The binder, a nanobody, covered a patch of bacterial signal peptidase I made of strands and their adjoining loops. This surface combined acidic and basic side chains with exposed backbone and several leucine and aromatic residues.

Target sequence: MSQIQSPTLFDLVLWIFRRRHRFQIEGLSMLPTLKDGDEVLIDRSAYQRSQPQINDLVILRHPHQPNFYLIKRITAIESQGQTCFVEGDNREASTDSNHFGWISQGLLVGKVTSLFL

Starting nanobody: QVQLVESGGALVQPGGSLRLSCAASGFIFSMKTMRWYRQAPGKEREWVATIDLKSGYAAYEDSVKGRFTISRDDARNTVYLQMNSLKPEDTAVYYCAKPNPPSPDLRYYLSWGQGTQVTVSS

The two are predicted to dock like this:
Amino acid sequence: MSQIQSPTLFDLVLWIFRRRHRFQIEGLSMLPTLKDGDEVLIDRSAYQRSQPQINDLVILRHPHQPNFYLIKRITAIESQGQTCFVEGDNREASTDSNHFGWISQGLLVGKVTSLFL
Amino acid sequence: QVQLVESGGALVQPGGSLRLSCAASGFIFSMKTMRWYRQAPGKEREWVATIDLKSGYAAYEDSVKGRFTISRDDARNTVYLQMNSLKPEDTAVYYCAKPNPPSPDLRYYLSWGQGTQVTVSS
Repeated sequence: MSQIQSPTLFDLVLWIFRRRHRFQIEGLSMLPTLKDGDEVLIDRSAYQRSQPQINDLVILRHPHQPNFYLIKRITAIESQGQTCFVEGDNREASTDSNHFGWISQGLLVGKVTSLFL
Repeated sequence: QVQLVESGGALVQPGGSLRLSCAASGFIFSMKTMRWYRQAPGKEREWVATIDLKSGYAAYEDSVKGRFTISRDDARNTVYLQMNSLKPEDTAVYYCAKPNPPSPDLRYYLSWGQGTQVTVSS
């Protein structure tokens, strides 16, 4: 079971300078890793220079409902990171790539770096 | 904008049962979750249960596990809270709530119903 780290001093400094953003978790799909209402810090530029990697926690836009944000874990990667397979840590509560298939890297909004609160 | 209306609150004796309803004016499958909260006199509003509307998966606050069940009825755009083995400490105004799309900092806010009073007294 992957645990999210508390913010480092570096993450908190980056948040102050708008290099990290808060995202509040809605839903039960990442239990027990993240609870409904938890806040995380995300790096919205993580994939400008780096490829997505397996086990990254990511915020993404829903592939068919673009106003909806999802939080999932990357569990598989193809095409040098251009497409990703994403899954929730709580299989019973997750609507993810097992339902909508592989997603484009372009749907990734950011990488989760820490649990903010 | 989705409006939420709770109903079903009543006065019941300890050990009794009650089913609360939360009717939504919008399409509930366009929402991710629905929640029940409660507020006892002089206390802060506290979380009771959450249901994931697509999967039906439910989570509960520890003091109500095994006694309360949250469920959905897609045909009626309604979420229920079945409350069994009621205790005096369950006395509260019960509210249903849904999150709304994120603010500029990707945080959500809750929309609330008007509440329905549940009183458990001997």

All structures and outcomes reported here were computed, and none was verified by measurement. Numbering runs sequentially along each chain, without an antibody scheme, and all mutations were in the binder.

In the starting design, K32 and T33 of CDR1 met target E26, while binder R35 formed a salt bridge with target D36. CDR2 lay over target L28 and the loop bearing A93, and CDR3 ran along target residues R22 to E26.

## Variant 1: K32W

The K32W variant looked, in prediction, like a worse binder than the starting design. The CDR1 lysine had rested against target E26 and hydrogen-bonded to the backbone of target Y69. With tryptophan, the nanobody could not be placed reliably, perhaps because a rigid, neutral ring substituted poorly for a flexible cation beside an acid.

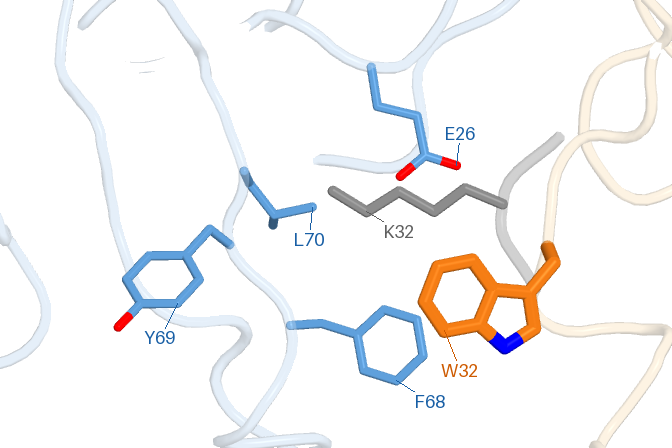
K32W laid onto the earlier pose, with the old side chain in gray, the new one in orange and target E26, F68, Y69 and L70 in blue. Throughout, dashed lines are the polar contacts of just the one model drawn; only those that persist from model to model count as bonds in the text.

## Variant 2: F29S/S55T

With F29S/S55T, the nanobody was expected to bind more tightly, and this variant became the current lead. Position 29 in CDR1 made no lasting target contact in either form, and T55 in CDR2 lay against target A93 as serine had. The contacts did not explain the gain, and neither mutation could be credited alone.

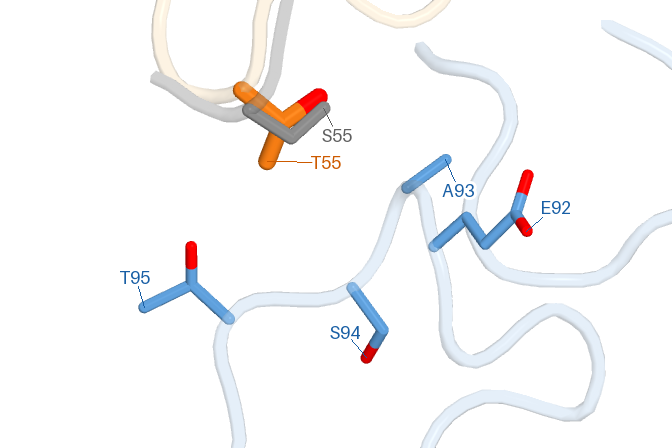
S55T beside target E92, A93, S94 and T95.

## Variant 3: L106G/R107F

The L106G/R107F mutant was predicted to bind more avidly than the current lead, and both CDR3 mutations were carried forward. Glycine gave up the leucine's packing against target F23 and Y69 but kept the backbone hydrogen bond to target Q24. Phenylalanine lost the arginine's salt bridge to target E39 and stayed against target R22, now without a like charge.

Elsewhere, binder P102 reached target Y69, the backbone of binder P104 hydrogen-bonded to target R44, and binder Y108 traded a backbone hydrogen bond to target Q24 for contact with I25. Relief of repulsion, a more pliable loop or both may have helped.

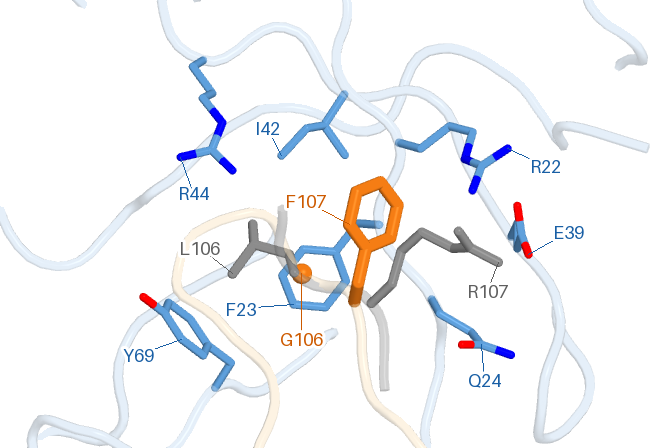
L106G/R107F with target R22, F23, Q24, E39, R44 and Y69.

## Variant 4: Y57V/S103I

The computed affinity of the Y57V/S103I variant came out far behind that of the current lead. Y57 in CDR2 had spanned target L28, N90, E92 and A93, whereas the shorter valine reached only E92 and A93. In CDR3, position 103 lost its faint contact with target Y69, and binder P102 and Y108 came away from target Y69 and I25, respectively. Reduced packing in either loop could have been responsible.

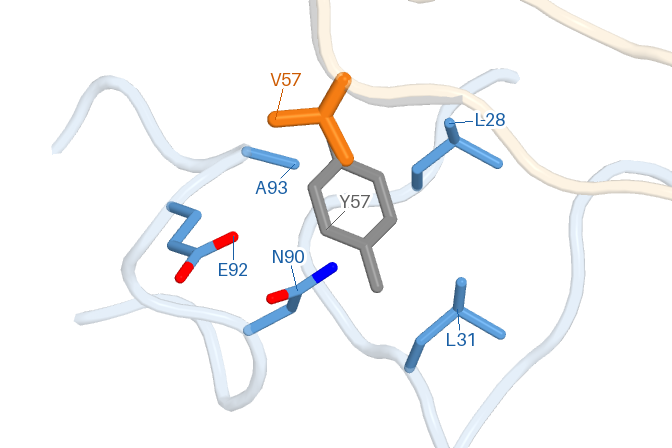
Y57V with target L28, L31, N90, E92 and A93.

## Variant 5: Y57L/Y108D

As modelled, the Y57L/Y108D variant looked like a much worse binder than the current lead. It had no well-defined bound position. Two binder rings were removed together: Y57, over target L28 and the A93 loop, and Y108, along target Q24, I25 and E26. Neither replacement offered so broad a surface, although their effects could not be separated here.

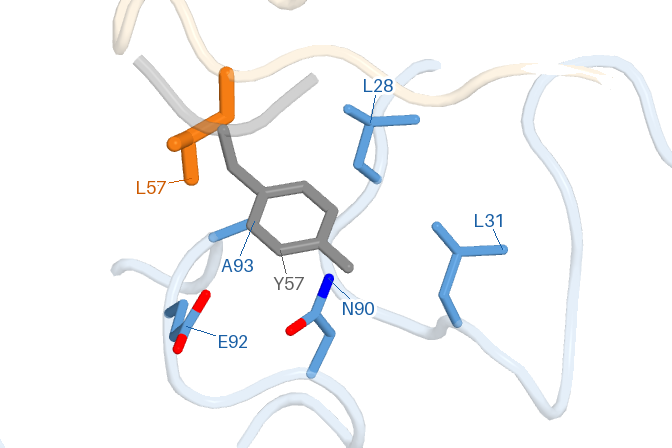
Y57L near target L28, N90, E92 and A93.

## Variant 6: K32G/Y57Q

With K32G/Y57Q, the nanobody was expected to bind less tightly. In the current lead, K32 lay against target E26 and hydrogen-bonded to its backbone, whereas glycine only grazed it. Binder Q57 retained target E92 and A93 but lost L28 and N90. A new contact between binder M31 and target F68 apparently did not make up for these losses.

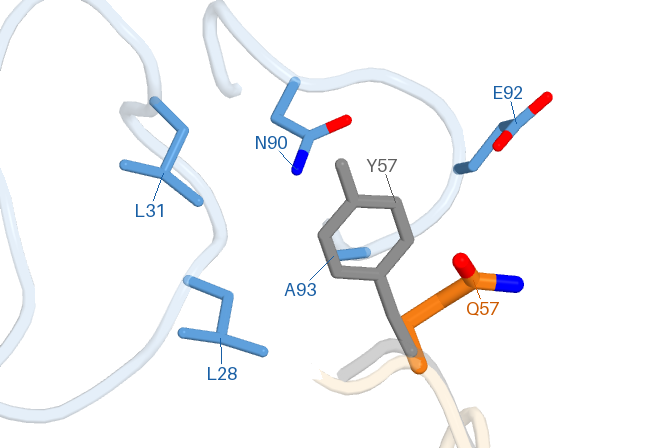
Y57Q alongside target L28, N90, E92 and A93.

## Variant 7: R35Y/T55A

The R35Y/T55A mutant was predicted to bind far less avidly than the current lead, and no dependable complex emerged. Tyrosine lacked the charge with which R35 in CDR1 had paired with target D36, and alanine shortened the CDR2 side chain touching target A93. Loss of the salt bridge was a plausible cause, but it was not tested alone.

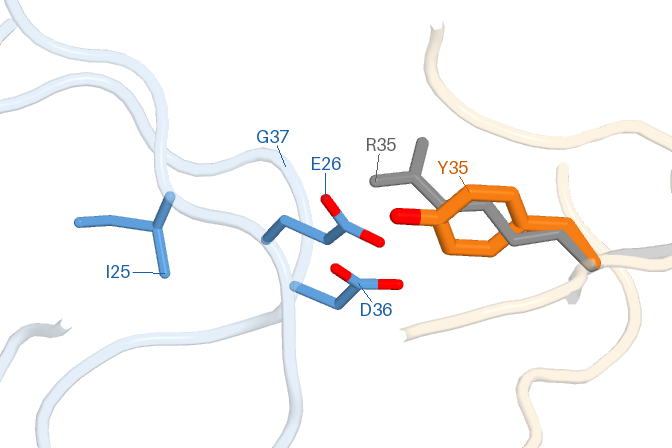
R35Y laid onto the earlier pose, with target I25, E26, D36 and G37.

## Variant 8: P102Y

The predicted affinity of the P102Y variant came out ahead, making it the current lead. Proline at this CDR3 position had touched only target Y69. Tyrosine kept that contact, extended to target F23 and Q24, and hydrogen-bonded to the backbone of target Q24 and E26. The site probably suited tyrosine because it offered aromatic neighbours for the ring and accessible backbone for the hydroxyl.

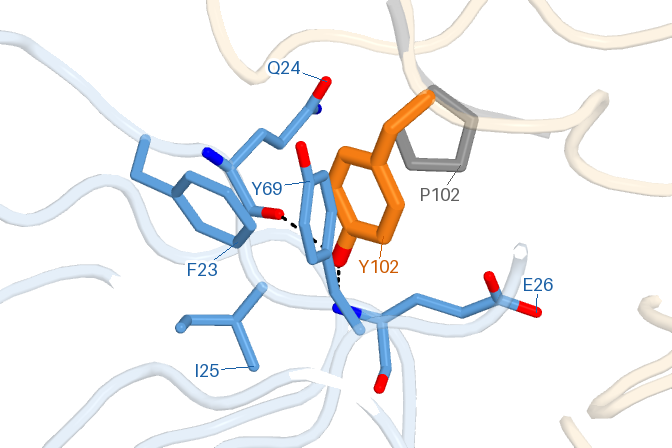
P102Y with target F23, Q24, I25, E26 and Y69.

## Variant 9: D52W/P99Y

The D52W/P99Y variant appeared in the prediction to be a much poorer binder than the current lead. D52 in CDR2 had only brushed target L28 and A93, while P99 in CDR3 had rested on target E26. With large aromatics at both positions, the nanobody found no settled placement, suggesting that at least one site lacked room for a bulky ring.

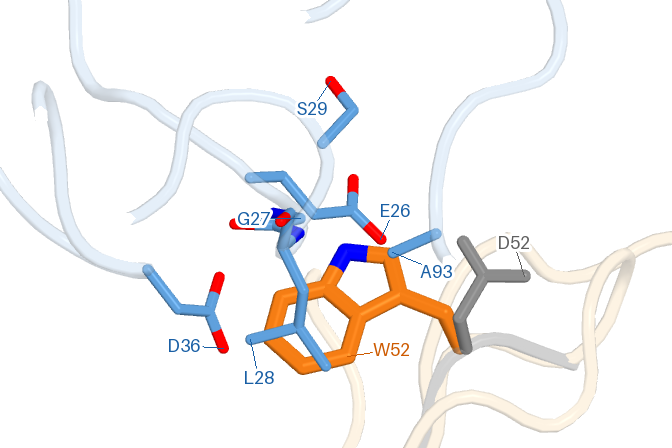
D52W laid onto the earlier pose, near target E26, G27, L28, D36 and A93.

## Variant 10: T55M

With T55M, the nanobody was expected to bind about as tightly as before, and the current lead kept its threonine. Methionine lay against target A93 in the same way and gained no further partner. This CDR2 position seemed to tolerate a longer, less polar side chain without benefiting from it.

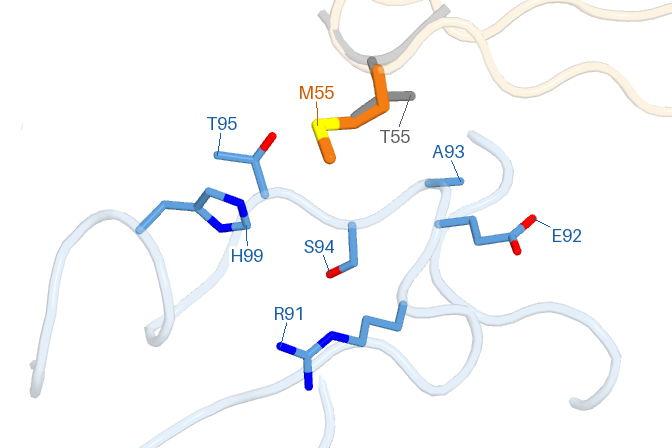
T55M beside target R91, E92, A93, S94 and T95.

## Variant 11: S30T/T33Y

The S30T/T33Y mutant was predicted to bind much less avidly than the current lead. In CDR1, position 30 lost a marginal contact with target F68. Binder T33 had hydrogen-bonded to target E26 through both backbone and side chain, whereas tyrosine merely leaned on target E26 and G27.

The nanobody also shifted, drawing its K32 off target E26 and its T55 off target A93. Binder R35 gained a salt bridge to target E26, and framework residues Y37 and W47 met the backbone of target D36 and target L31, respectively. The tyrosine was probably too large for the original arrangement, and the new contacts did not appear to compensate.

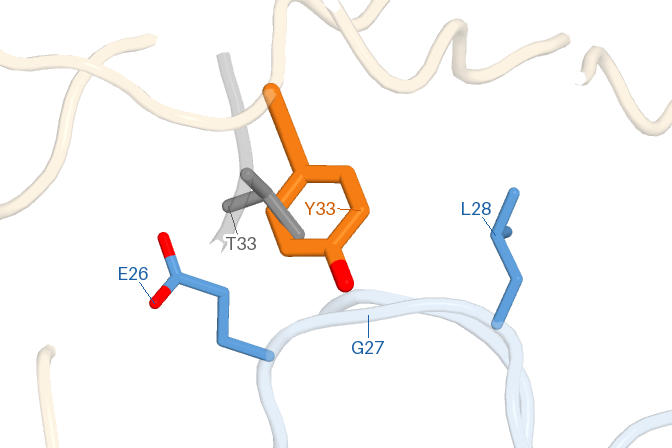
T33Y with target E26, G27 and L28.

## Variant 12: R35Y/F107Y

Set against the current lead, the computed affinity of the R35Y/F107Y variant fell far behind. Its bound position was uncertain. Binder R35 had paired with target D36, and binder F107 by this stage lay across target R22, Q24 and E39. F107Y added only a hydroxyl, and R35Y had also featured in variant 7, so the missing positive charge was the likelier explanation.

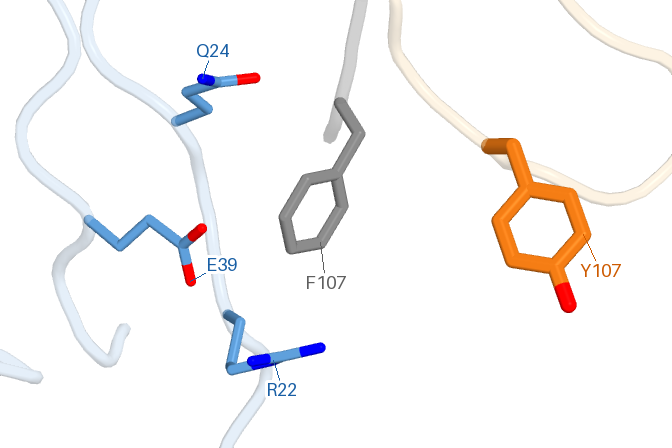
F107Y laid onto the earlier pose, with target R22, Q24 and E39.

## Variant 13: Y108D

The Y108D variant looked like a far worse binder than the current lead when modelled, and it gave no reliable complex. The CDR3 tyrosine had covered target Q24, I25 and E26 and hydrogen-bonded to the I25 backbone. Aspartate was probably too short to do the same and may have been repelled by target E26. This single mutation showed that a change at position 108 was enough for a large predicted loss.

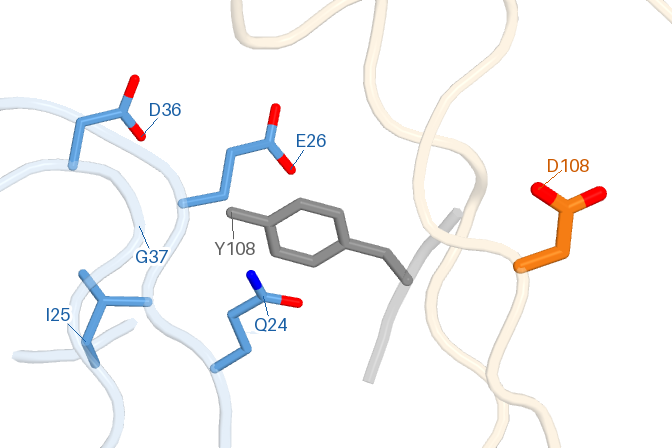
Y108D laid onto the earlier pose, with target Q24, I25, E26, D36 and G37.

## Variant 14: R35G/Y57F

With R35G/Y57F, the nanobody was expected to bind far less tightly, and its placement was unresolved. Glycine removed the side chain that had bridged to target D36. Phenylalanine preserved the ring that had covered target L28, E92 and A93, omitting only the hydroxyl. The result again pointed toward binder R35 and left the value of that hydroxyl unknown.

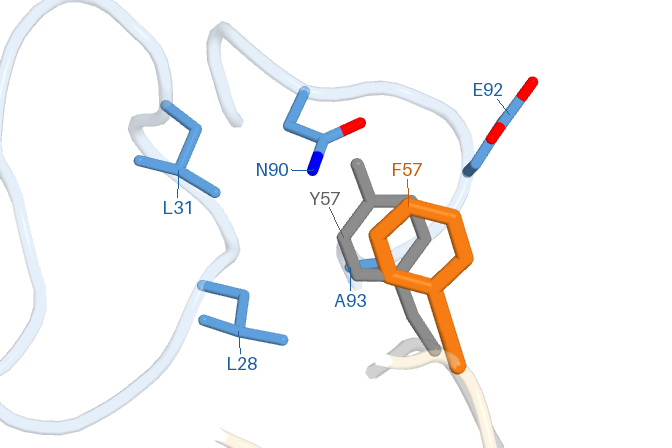
Y57F with target L28, L31, N90, E92 and A93.

## Variant 15: S30N/Y102A

The S30N/Y102A mutant was computed to bind much less avidly than the current lead. Binder N30 skimmed target F68 just as serine had. Binder A102, however, retained neither the tyrosine's packing against target F23, Q24 and Y69 nor its hydrogen bonds to the target backbone. Taken with variant 8, this suggested that position 102 accounted for most of the decline.

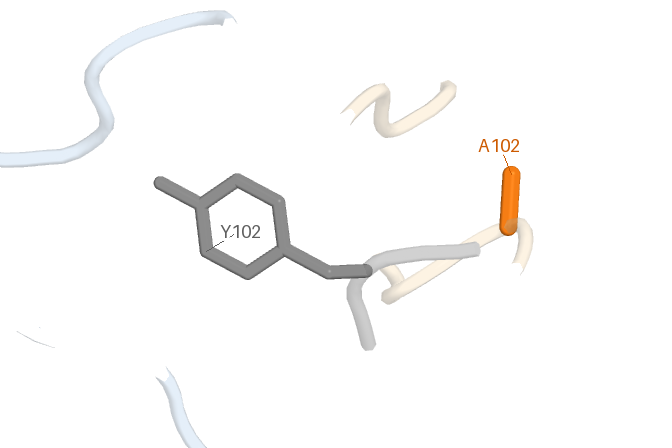
Y102A, with the earlier binder laid onto the new pose and no target residue near enough to be drawn.

## Variant 16: D105K/Y108E

The predicted affinity of the D105K/Y108E variant came out far below that of the current lead. No clear binding arrangement was found. Binder D105 had lightly touched target R22, so lysine may have introduced repulsion there. At binder position 108, glutamate removed the ring and, like aspartate earlier, would have put an acid near target E26.

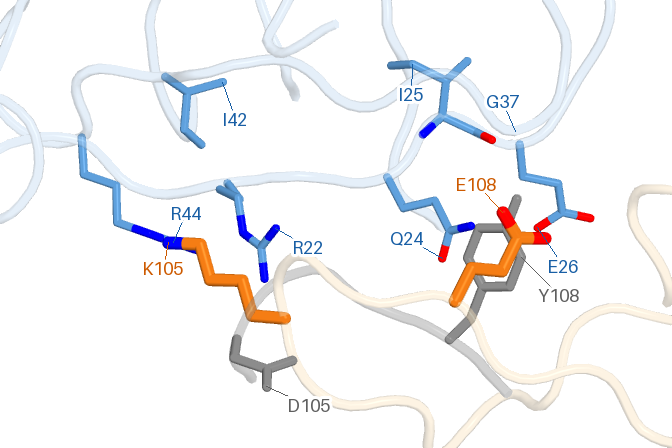
D105K/Y108E laid onto the earlier pose, with target R22, Q24, I25, E26 and R44.

## Variant 17: T55G/F107R

In prediction, the T55G/F107R variant looked like a much weaker binder than the current lead. Glycine lost the contact with target A93 and only grazed E92 and T95. Arginine touched target R22 and E39, restoring the like-charge pairing with R22 without the former salt bridge to E39.

Binder Y102 also lost its hydrogen bond to the target E26 backbone, although binder D52 gained contact with target L28 and the backbone of binder Y108 hydrogen-bonded to target Q24. Repulsion at position 107 would agree with variant 3, but neither variant isolated it.

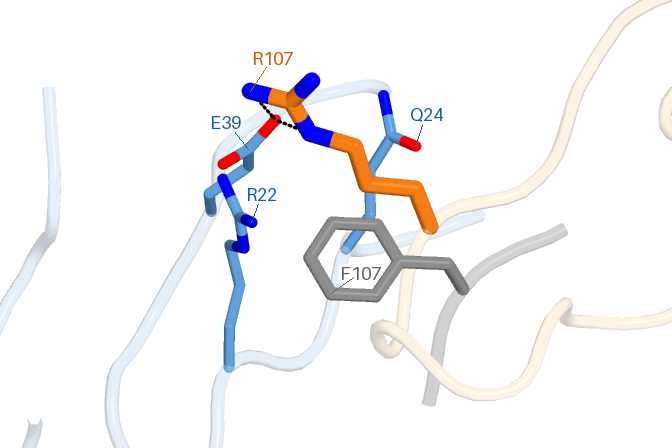
F107R with target R22, Q24 and E39.

## Variant 18: Y102W/Y108T

With Y102W/Y108T, the nanobody was expected to bind much less tightly, and it could not be positioned with any certainty. Both CDR3 tyrosines had lain against the target strand around Q24 and hydrogen-bonded to its backbone. Tryptophan was bulkier and lacked the hydroxyl, while threonine carried its hydroxyl on a much shorter side chain. Either could have disrupted the fit.

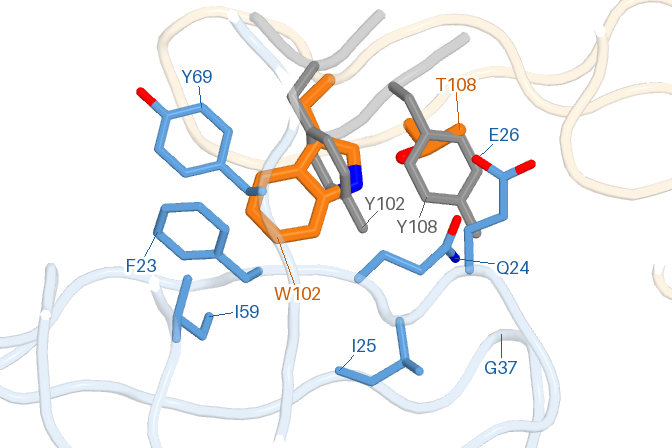
Y102W/Y108T with target F23, Q24, I25, E26 and Y69.

## Final design and target preferences

The best design was variant 8, which carried F29S/S55T/P102Y/L106G/R107F. It was predicted to bind far better than the starting nanobody, with moderate confidence in the modelled interface.

Final sequence: QVQLVESGGALVQPGGSLRLSCAASGFISSMKTMRWYRQAPGKEREWVATIDLKTGYAAYEDSVKGRFTISRDDARNTVYLQMNSLKPEDTAVYYCAKPNPYSPDGFYYLSWGQGTQVTVSS

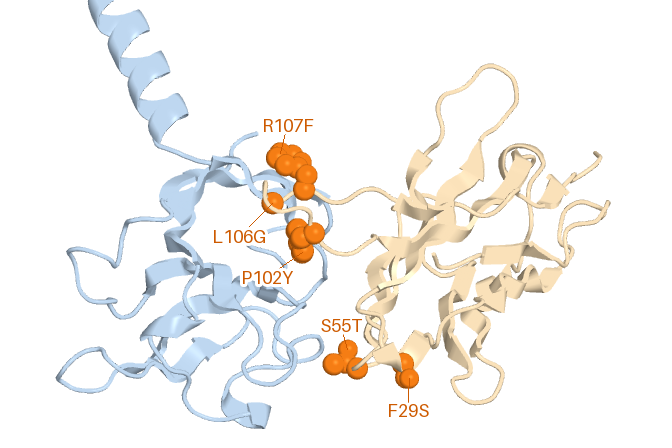
The final complex, with the target in pale blue, the binder in pale orange and the side chains differing from the start as orange spheres.

The predictions favored a binder that covered target R22 to E26 with aromatic side chains and hydrogen-bonded to its backbone. The clearest evidence, from single mutations, supported tyrosine at binder positions 102 and 108 and lysine over tryptophan at 32, beside target E26. Paired mutations suggested a small hydrogen-bonding residue at 33, arginine at 35 for target D36, and a ring at 57 reaching from target L28 to A93. Binder G106 and F107 were favored together near target Q24 and R22, while position 55 accepted threonine or methionine.

The predictions disfavored acidic or short residues at binder position 108. Less directly, they argued against removing R35, shortening Y57 or Y102, placing positive charge beside target R22, and adding bulky rings at binder position 33 or at 52 and 99 together.